The starting design was an antibody Fv modelled against a bacterial polymerase nucleotidyl transferase domain-containing protein.

Target sequence: MKMPRPSTLLKRNRKFIHQLAEKYRVRNPRVFGSIAAGTDTEESDIDILVDETPETTFFKLGGLQIELEERLGVKVDVCTPGDLPEKFRQDVINRAIAI

Starting design: VH: EVQLVQSGAEVKKPGASVKVSCKASGYDIDDFPGHWVRQAPGQGLEWIGYIWPLLDATTYRRKFQGRVTMTADTSTSTVYMELSSLRSEDTAVYYCARLLYGDSAFGYWGQGTLVTVSS VL: DVQVTQSPSSLSASVGDRVTITCRSSQSVSFPGVSPDASWYLHKPGKAPQLLIYETSNRASGVPDRFSGSGSGTDFTLTISSLQPEDFATYYCQQLSFPVWTFGQGTKVEIK

Here is the predicted structure of the unmutated complex.
């Protein structure tokens, strides 16, 4: 029995991801990377972009990432716009797929 | 076997719109973005954008934003590309394409649809 | 925007010749979850493009052994070890610099 592709896991868990974004005080969860490119496989990570709020801390971002990984069963990388390479930052923000 | 079959050739006047269809078989169009690529006479291949029905997502090359709309009908396994405000430089063969699984290369192509824009 | 440039733009060669086409991007794009690979296509008038090489060096199904790909970073190469009459065509490289699929301008290979 194969695990679902991360893109399918994302679709199935949209509400949970939004609930966690609210819990950890981040906004606008989106995906980028292989899911956004449509190239994901069963072995792919989930790359999530979130917007900071004044309440955002490194610890909260780490907690969000861990809890997403525990629920989804795949590796999740949580980033903010500031974590993205500057040369591509705006293009990624403009093209990431809303969760 | 994956197959992509496109609608027939179109002749349009400047300022009009054209809508090209691409019927897919051998896979579920929810599972893969539908891409569009064109080639104008004497020019190279030019990527236009994609639609991914699973995620309700579209991505268009910046030069086409505002003029292109991609839609999908999963019940008929068909994706569409509509290009508006046509100009003579939009004369081209338009291809739908799908990526190889897990890769950024286009492994599957439609037969192409010639769109001619003439005054 | 990343630009992808092929060299040469055209060439003339005889059957049996070794042909090398290069593809260079204006910058190496390393983006999380997206690998900087190249793919290569053969395109003849009136036909859809045909994938030859994906992921820099893998031959697509049914592609003859005379086609090979190599490279990394910003520089990629397609080699045809022994040119055949059916190989006259325009060849395109393509890279994904998320979120844009970018093709090179093409290389026309003429047999003669």

Residues are numbered sequentially along each chain. Heavy-chain CDR-H2 lay across target S7, K11, I35 and G38, while heavy-chain Y101 in CDR-H3 reached target R5, T41 and E42. The light-chain loops covered an adjoining surface that included target F32, A36, A37, V92 and R95.

All structures and changes in binding were computed, not measured. Each design was made from the template, meaning the best design up to that point.

## Design 1

Heavy-chain Y101T was worth a look, because it impaired predicted binding. The tyrosine had rested against target loop residues R5 and T41 and hydrogen-bonded to E42. Threonine kept no lasting contact, probably because its hydroxyl sat on too short a side chain to span the gap.

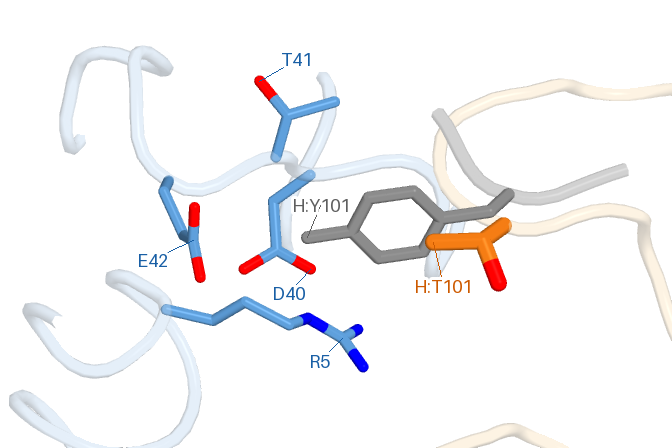
Heavy-chain Y101T, with the old side chain in gray, the new one in orange, and target R5, D40, T41 and E42 in blue. The close-ups each come from a single predicted structure, whose polar contacts are dashed; the text goes by what most predictions agree on, which may be fewer bonds.

## Design 2

Heavy-chain Y101L left the antibody a weaker predicted binder. Leucine still reached target R5, but it missed T41 and had no polar group to offer E42. The salt bridge from heavy-chain D56 to target K11 also disappeared. Hydrophobic bulk apparently replaced only part of what tyrosine supplied.

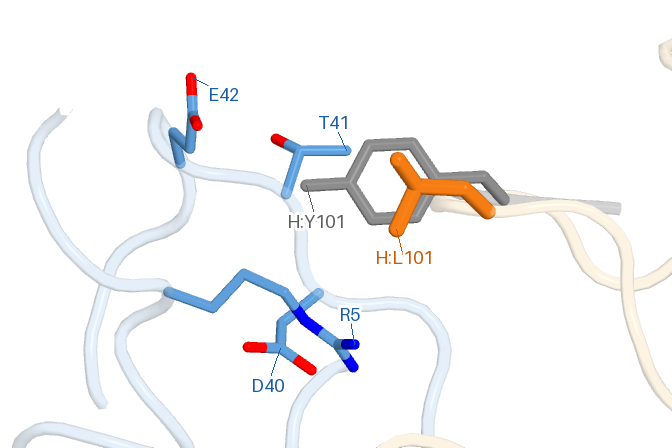
Heavy-chain Y101L beside target R5, T41 and E42.

## Design 3

In the mutant combining heavy-chain G102E + light-chain G33R, predicted binding was greatly diminished. The heavy-chain glycine had skimmed target T39, D40 and T41, and the light-chain glycine had skimmed target G33, S34 and D47. The variant could not be placed reliably, so its contacts were unknown. Long, charged side chains may have crowded the interface or distorted the loops, but neither substitution could be blamed alone.

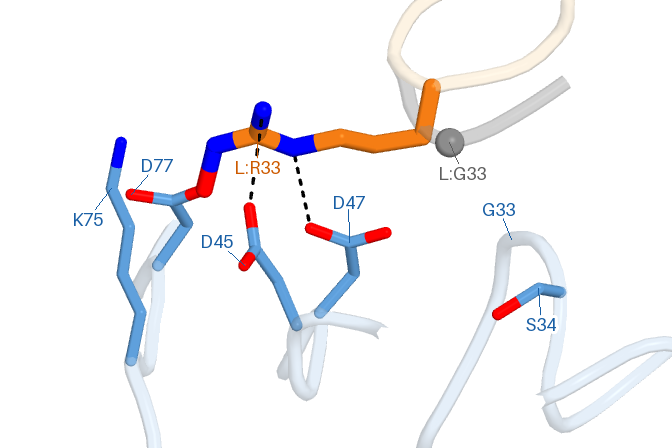
Light-chain G33R near target G33, S34, D47 and D77.

## Design 4

The modelled grip of the heavy-chain W52Y+D103G variant loosened. Tryptophan had spanned target S7, I35 and G38. The smaller tyrosine retained only G38 of these, adding a hydrogen bond to target R5, while heavy-chain position 103 stayed at the edge of target T39.

Nearby, target K11 exchanged its salt bridge with heavy-chain D56 for one with heavy-chain D30, and heavy-chain L55 met target I35. Losing the broad indole ring was a plausible cause, although glycine may also have made CDR-H3 more flexible.

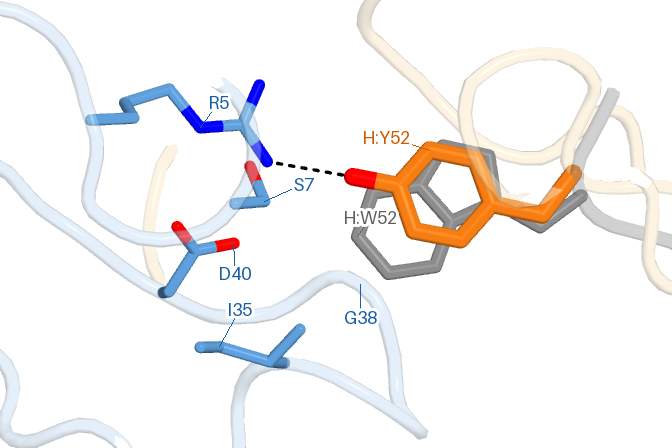
Heavy-chain W52Y among target R5, S7, I35 and G38.

## Design 5

Light-chain P32K+L96Y merited attention, because it improved predicted binding. In CDR-L1, proline had only grazed the target, whereas lysine formed salt bridges with target D47 and D77, acidic strand residues well suited to a long cationic side chain. In CDR-L3, tyrosine settled against target A37, which leucine had scarcely reached.

Light-chain F98 shifted from target A36 to D91, and heavy-chain D56 lost its salt bridge to target R14. Charge pairing and closer packing could both have contributed to the gain. This design became the template.

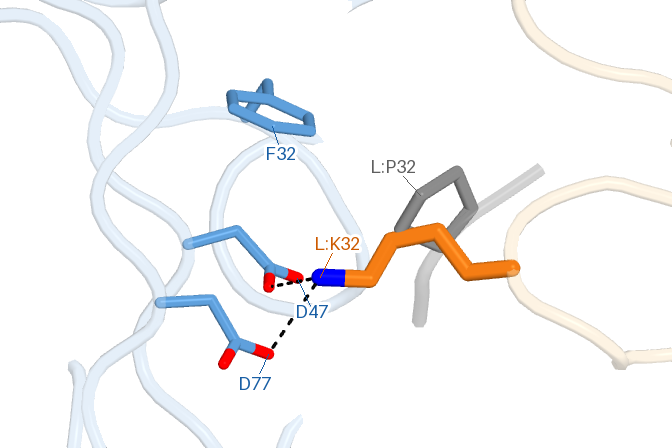
Light-chain P32K with target F32, D47 and D77.

## Design 6

Heavy-chain D103S+S104H made the antibody a stronger binder in the prediction. Histidine lay against target loop residue T39, which the original serine had only brushed, while heavy-chain position 103 remained marginal. The ring probably filled spare room beside CDR-H3, though removing the neighboring negative charge may also have mattered. Both substitutions were carried forward.

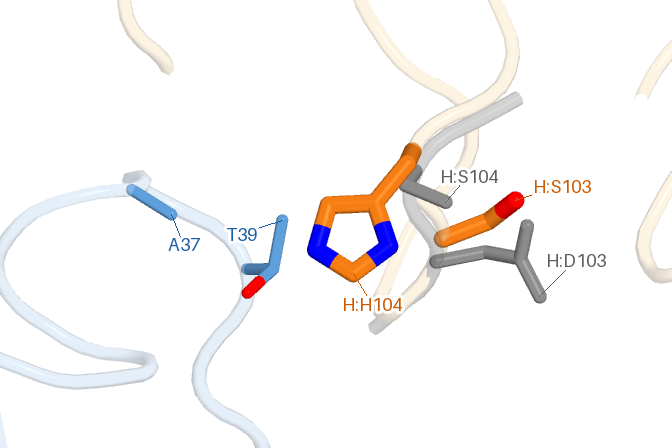
Heavy-chain D103S+S104H near target A37 and T39.

## Design 7

With heavy-chain H104T + light-chain V29I, predicted binding was preserved. Threonine largely gave up the histidine's contact with target T39, while isoleucine, a little larger than valine, closed on the aromatic ring of target F88. A loss and a gain may have cancelled, or both may have been unimportant. The template was retained.

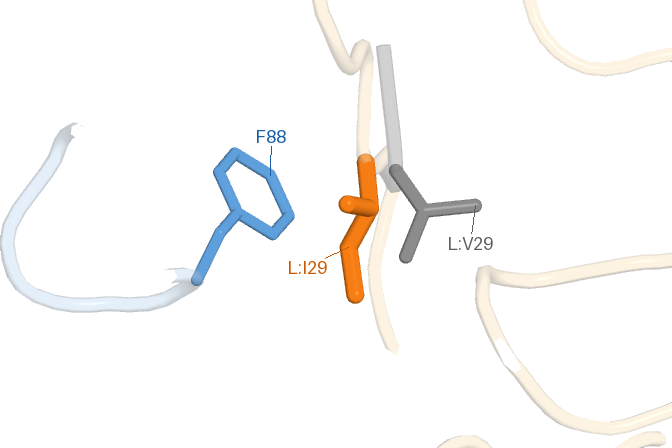
Light-chain V29I beside target F88.

## Design 8

The computed hold of the heavy-chain L54T+Y101R variant loosened sharply. Leucine had leaned on the target helix at S7 and K11, with a backbone hydrogen bond to K11, and threonine kept only a faint touch. Arginine formed a salt bridge with target E42 but abandoned the tyrosine's contacts with R5 and T41. A complementary charge evidently could not offset the combined losses.

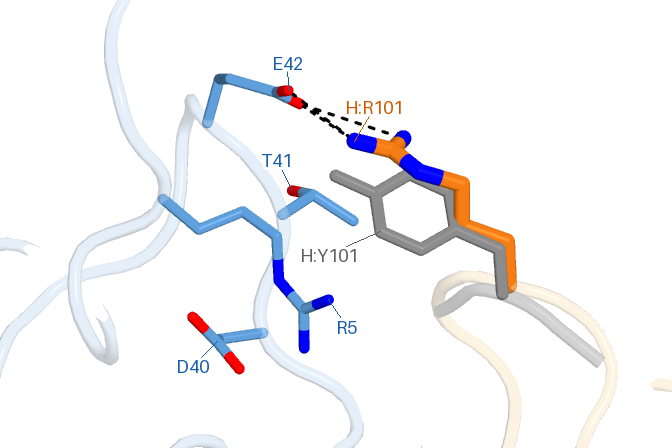
Heavy-chain Y101R with target R5, T41 and E42.

## Design 9

Heavy-chain F32I+P33L deserved a look, because it severely impaired predicted binding. The contacts did not explain this: before and after, heavy-chain position 32 hardly met target R5, and position 33 sat against target G38. The phenylalanine and the rigid proline may have supported the shape of CDR-H1.

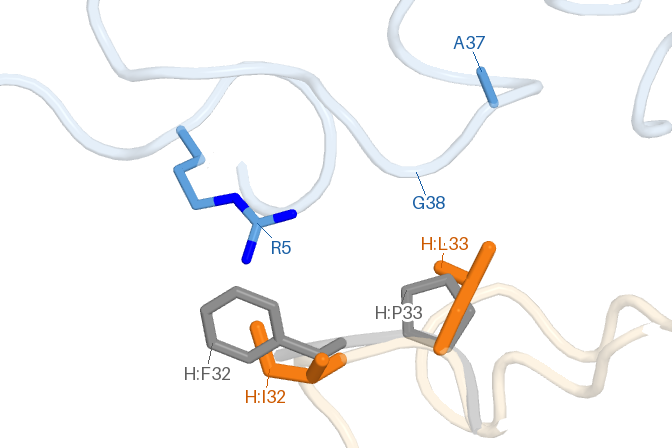
Heavy-chain F32I+P33L near target R5, A37 and G38.

## Design 10

Heavy-chain G102Q left a binder expected to be weaker. Glutamine pressed against target T41, which glycine had only skirted, but the adjacent heavy-chain Y101 lost target R5. Farther away, light-chain F31 lost target V92, light-chain F98 gained target F32 and G33, and light-chain D1 approached the similarly charged target D91. Making room for a side chain here seemed to disturb the wider fit.

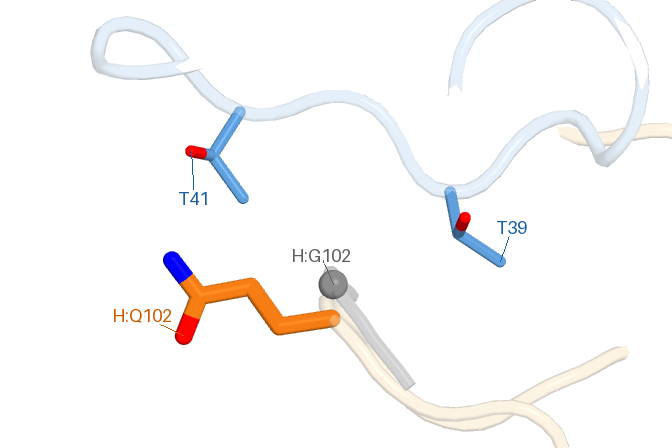
Heavy-chain G102Q beside target T39 and T41.

## Design 11

In the heavy-chain Y50W+A57P mutant, modelled binding was diminished. The tyrosine in CDR-H2 had hydrogen-bonded to the backbone of target A36, whereas tryptophan merely rested against that residue. Proline kept the alanine's contact with target I97, and heavy-chain L55 gained one with target K11. The missing hydrogen bond was a reasonable explanation, but strain from proline could not be excluded.

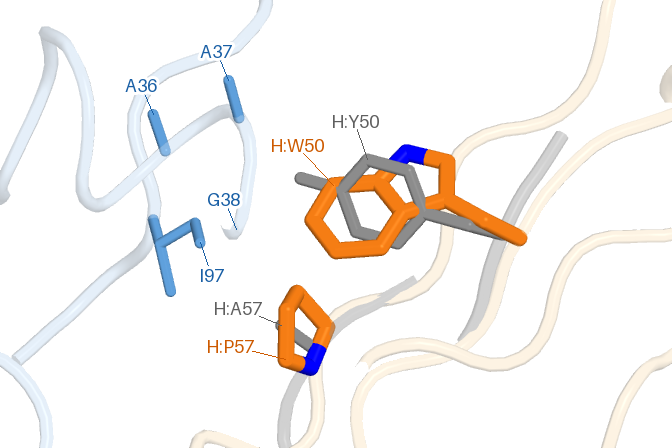
Heavy-chain Y50W+A57P with target A36, A37, G38 and I97.

## Design 12

The predicted grip of the light-chain S28D+F31M variant neither tightened nor loosened. Light-chain position 28, previously free of the target, gained a backbone hydrogen bond to target K87. Methionine preserved the phenylalanine's contacts with target F88 and V92 but lost those with target F32 and P85. The new bond may have compensated for the reduced hydrophobic coverage. Neither substitution was kept.

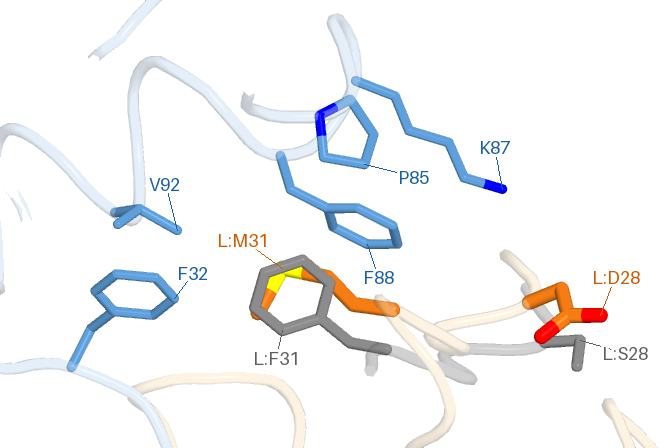
Light-chain S28D+F31M among target F32, P85, K87, F88 and V92.

## Design 13

Light-chain P99L was of interest, because it improved computed binding. Proline in CDR-L3 had contacted only target R95. Leucine kept that contact and extended to target A36 and A37, whose small helical side chains offered a natural surface for a branched hydrophobic group.

The surroundings adjusted as well. Target R95 gained a salt bridge with light-chain D1 and a backbone hydrogen bond with light-chain F98, while losing its bond to heavy-chain Y60. Light-chain F98 also met target F88, and light-chain F31 left target V92. The benefit belonged to this one substitution, perhaps partly through these shifts, and the design became the template.

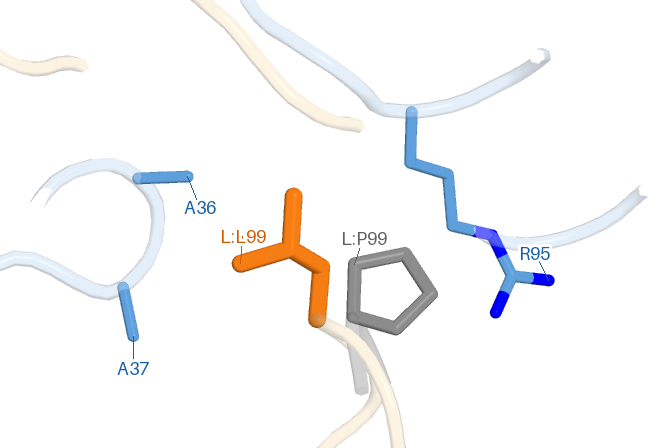
Light-chain P99L with target A36, A37 and R95.

## Design 14

Heavy-chain S103D+H104P left the antibody an equally good predicted binder. Proline lay against target T39 as histidine had, and the restored aspartate remained peripheral. Light-chain F98 gained contact with target D91, while light-chain W101 lost target A37. This part of CDR-H3 appeared to tolerate quite different side chains, and the template stood unchanged.

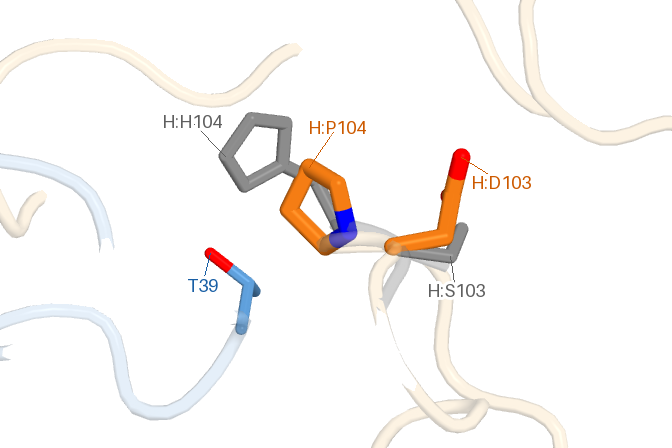
Heavy-chain S103D+H104P beside target T39.

## Design 15

For heavy-chain P33I + light-chain L99S, predicted binding was diminished. Isoleucine maintained the contact with target G38. Serine still touched target R95, but traded leucine's packing against A36 and A37 for a hydrogen bond to the A36 backbone. Light-chain F98 lost its bond to target R95, although heavy-chain L55 gained target L10 and light-chain F31 gained target L84. Either the reduced cover over the alanines or removal of the CDR-H1 proline could have been responsible.

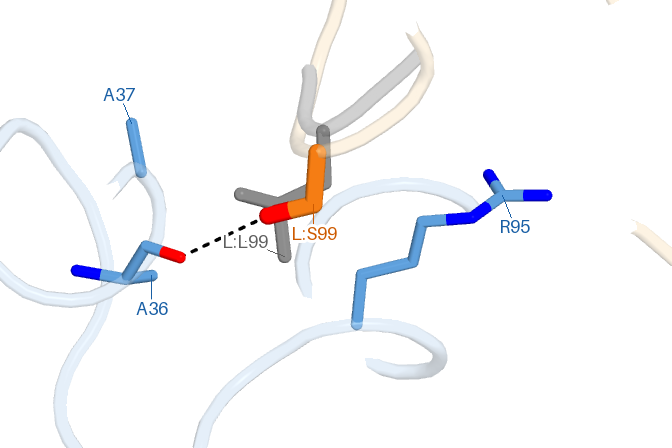
Light-chain L99S with target A36, A37 and R95.

## Design 16

With heavy-chain Y101A + light-chain W101R, the modelled grip loosened greatly. Alanine retained none of the tyrosine's contacts, and arginine only grazed target A37, where tryptophan had rested. The arginine also lay near target R95, a potentially unfavorable meeting of positive charges. Among several other shifts, light-chain D1 lost its salt bridge to target R95. Removing an aromatic contact from each chain probably compounded the damage.

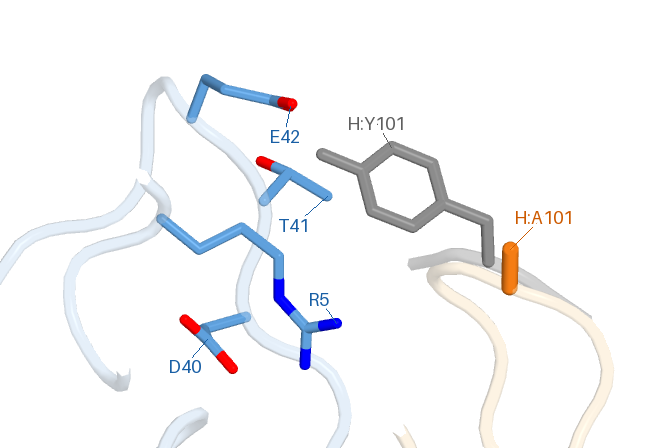
Heavy-chain Y101A near target R5, T41 and E42.

## Design 17

Heavy-chain W52S+Y101D was worth examining, because it impaired predicted binding. Neither new side chain held a stable contact: serine gave up target S7, I35 and G38, and aspartate gave up target R5, T41 and E42. Light-chain K32 also lost its packing against target D47. Short polar groups seemed unable to replace the rings, and aspartate may have been a poor neighbor for target E42.

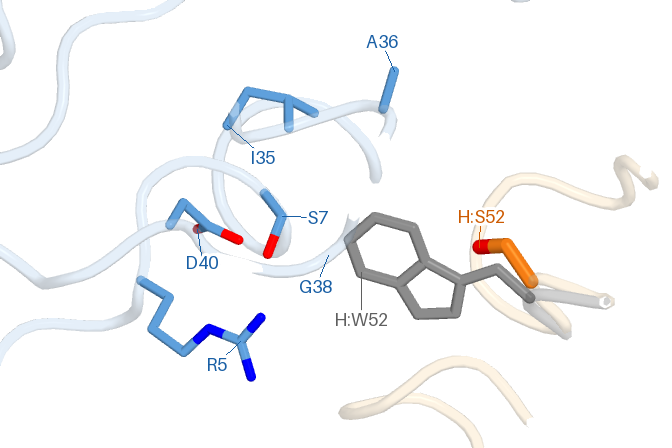
Heavy-chain W52S among target S7, I35, A36 and G38.

## The final design and its lessons

The best design overall was design 13, which carried heavy-chain D103S+S104H and light-chain P32K+L96Y+P99L. It was predicted to bind far better than the starting design, and its interface was modelled with confidence.

Final design: VH: EVQLVQSGAEVKKPGASVKVSCKASGYDIDDFPGHWVRQAPGQGLEWIGYIWPLLDATTYRRKFQGRVTMTADTSTSTVYMELSSLRSEDTAVYYCARLLYGSHAFGYWGQGTLVTVSS VL: DVQVTQSPSSLSASVGDRVTITCRSSQSVSFKGVSPDASWYLHKPGKAPQLLIYETSNRASGVPDRFSGSGSGTDFTLTISSLQPEDFATYYCQQYSFLVWTFGQGTKVEIK

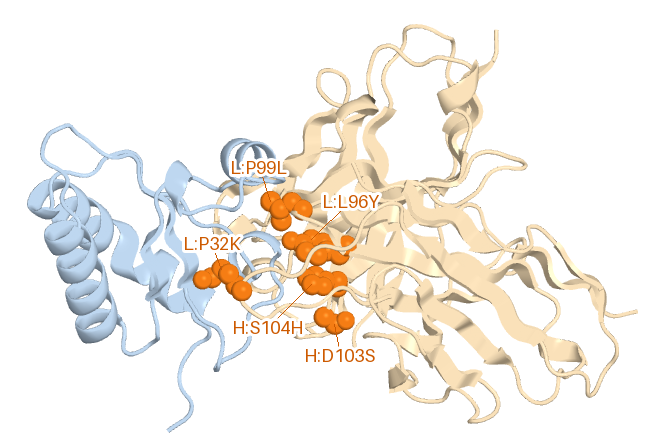
The final complex, with the target in pale blue, the antibody in pale orange, and side chains that differ from the start as orange spheres.

The predictions favored keeping the aromatic core of the interface. Heavy-chain Y101 combined packing against target R5 and T41 with a hydrogen bond to E42, and every design that replaced it fared worse. Heavy-chain W52 over target S7, I35 and G38, heavy-chain Y50 at the target A36 backbone, and light-chain W101 at target A37 also appeared worth keeping, as did the aliphatic heavy-chain L54. These were changed only in pairs, so their individual importance was less certain.

Around that core, the predictions favored a hydrophobic leucine at light-chain position 99, bridging target A36, A37 and R95. They also favored lysine at light-chain position 32, facing target D47 and D77, together with tyrosine at light-chain position 96. Heavy-chain S103 and H104 helped as a pair near target T39, although alternatives there were tolerated, as they were at light-chain positions 28, 29 and 31.

The predictions disfavored designs that shrank the core aromatics or exchanged them for charged residues, put a long side chain in place of heavy-chain G102, or replaced heavy-chain P33. A new hydrogen bond or salt bridge brought no predicted gain in designs that sacrificed established packing at the substituted positions.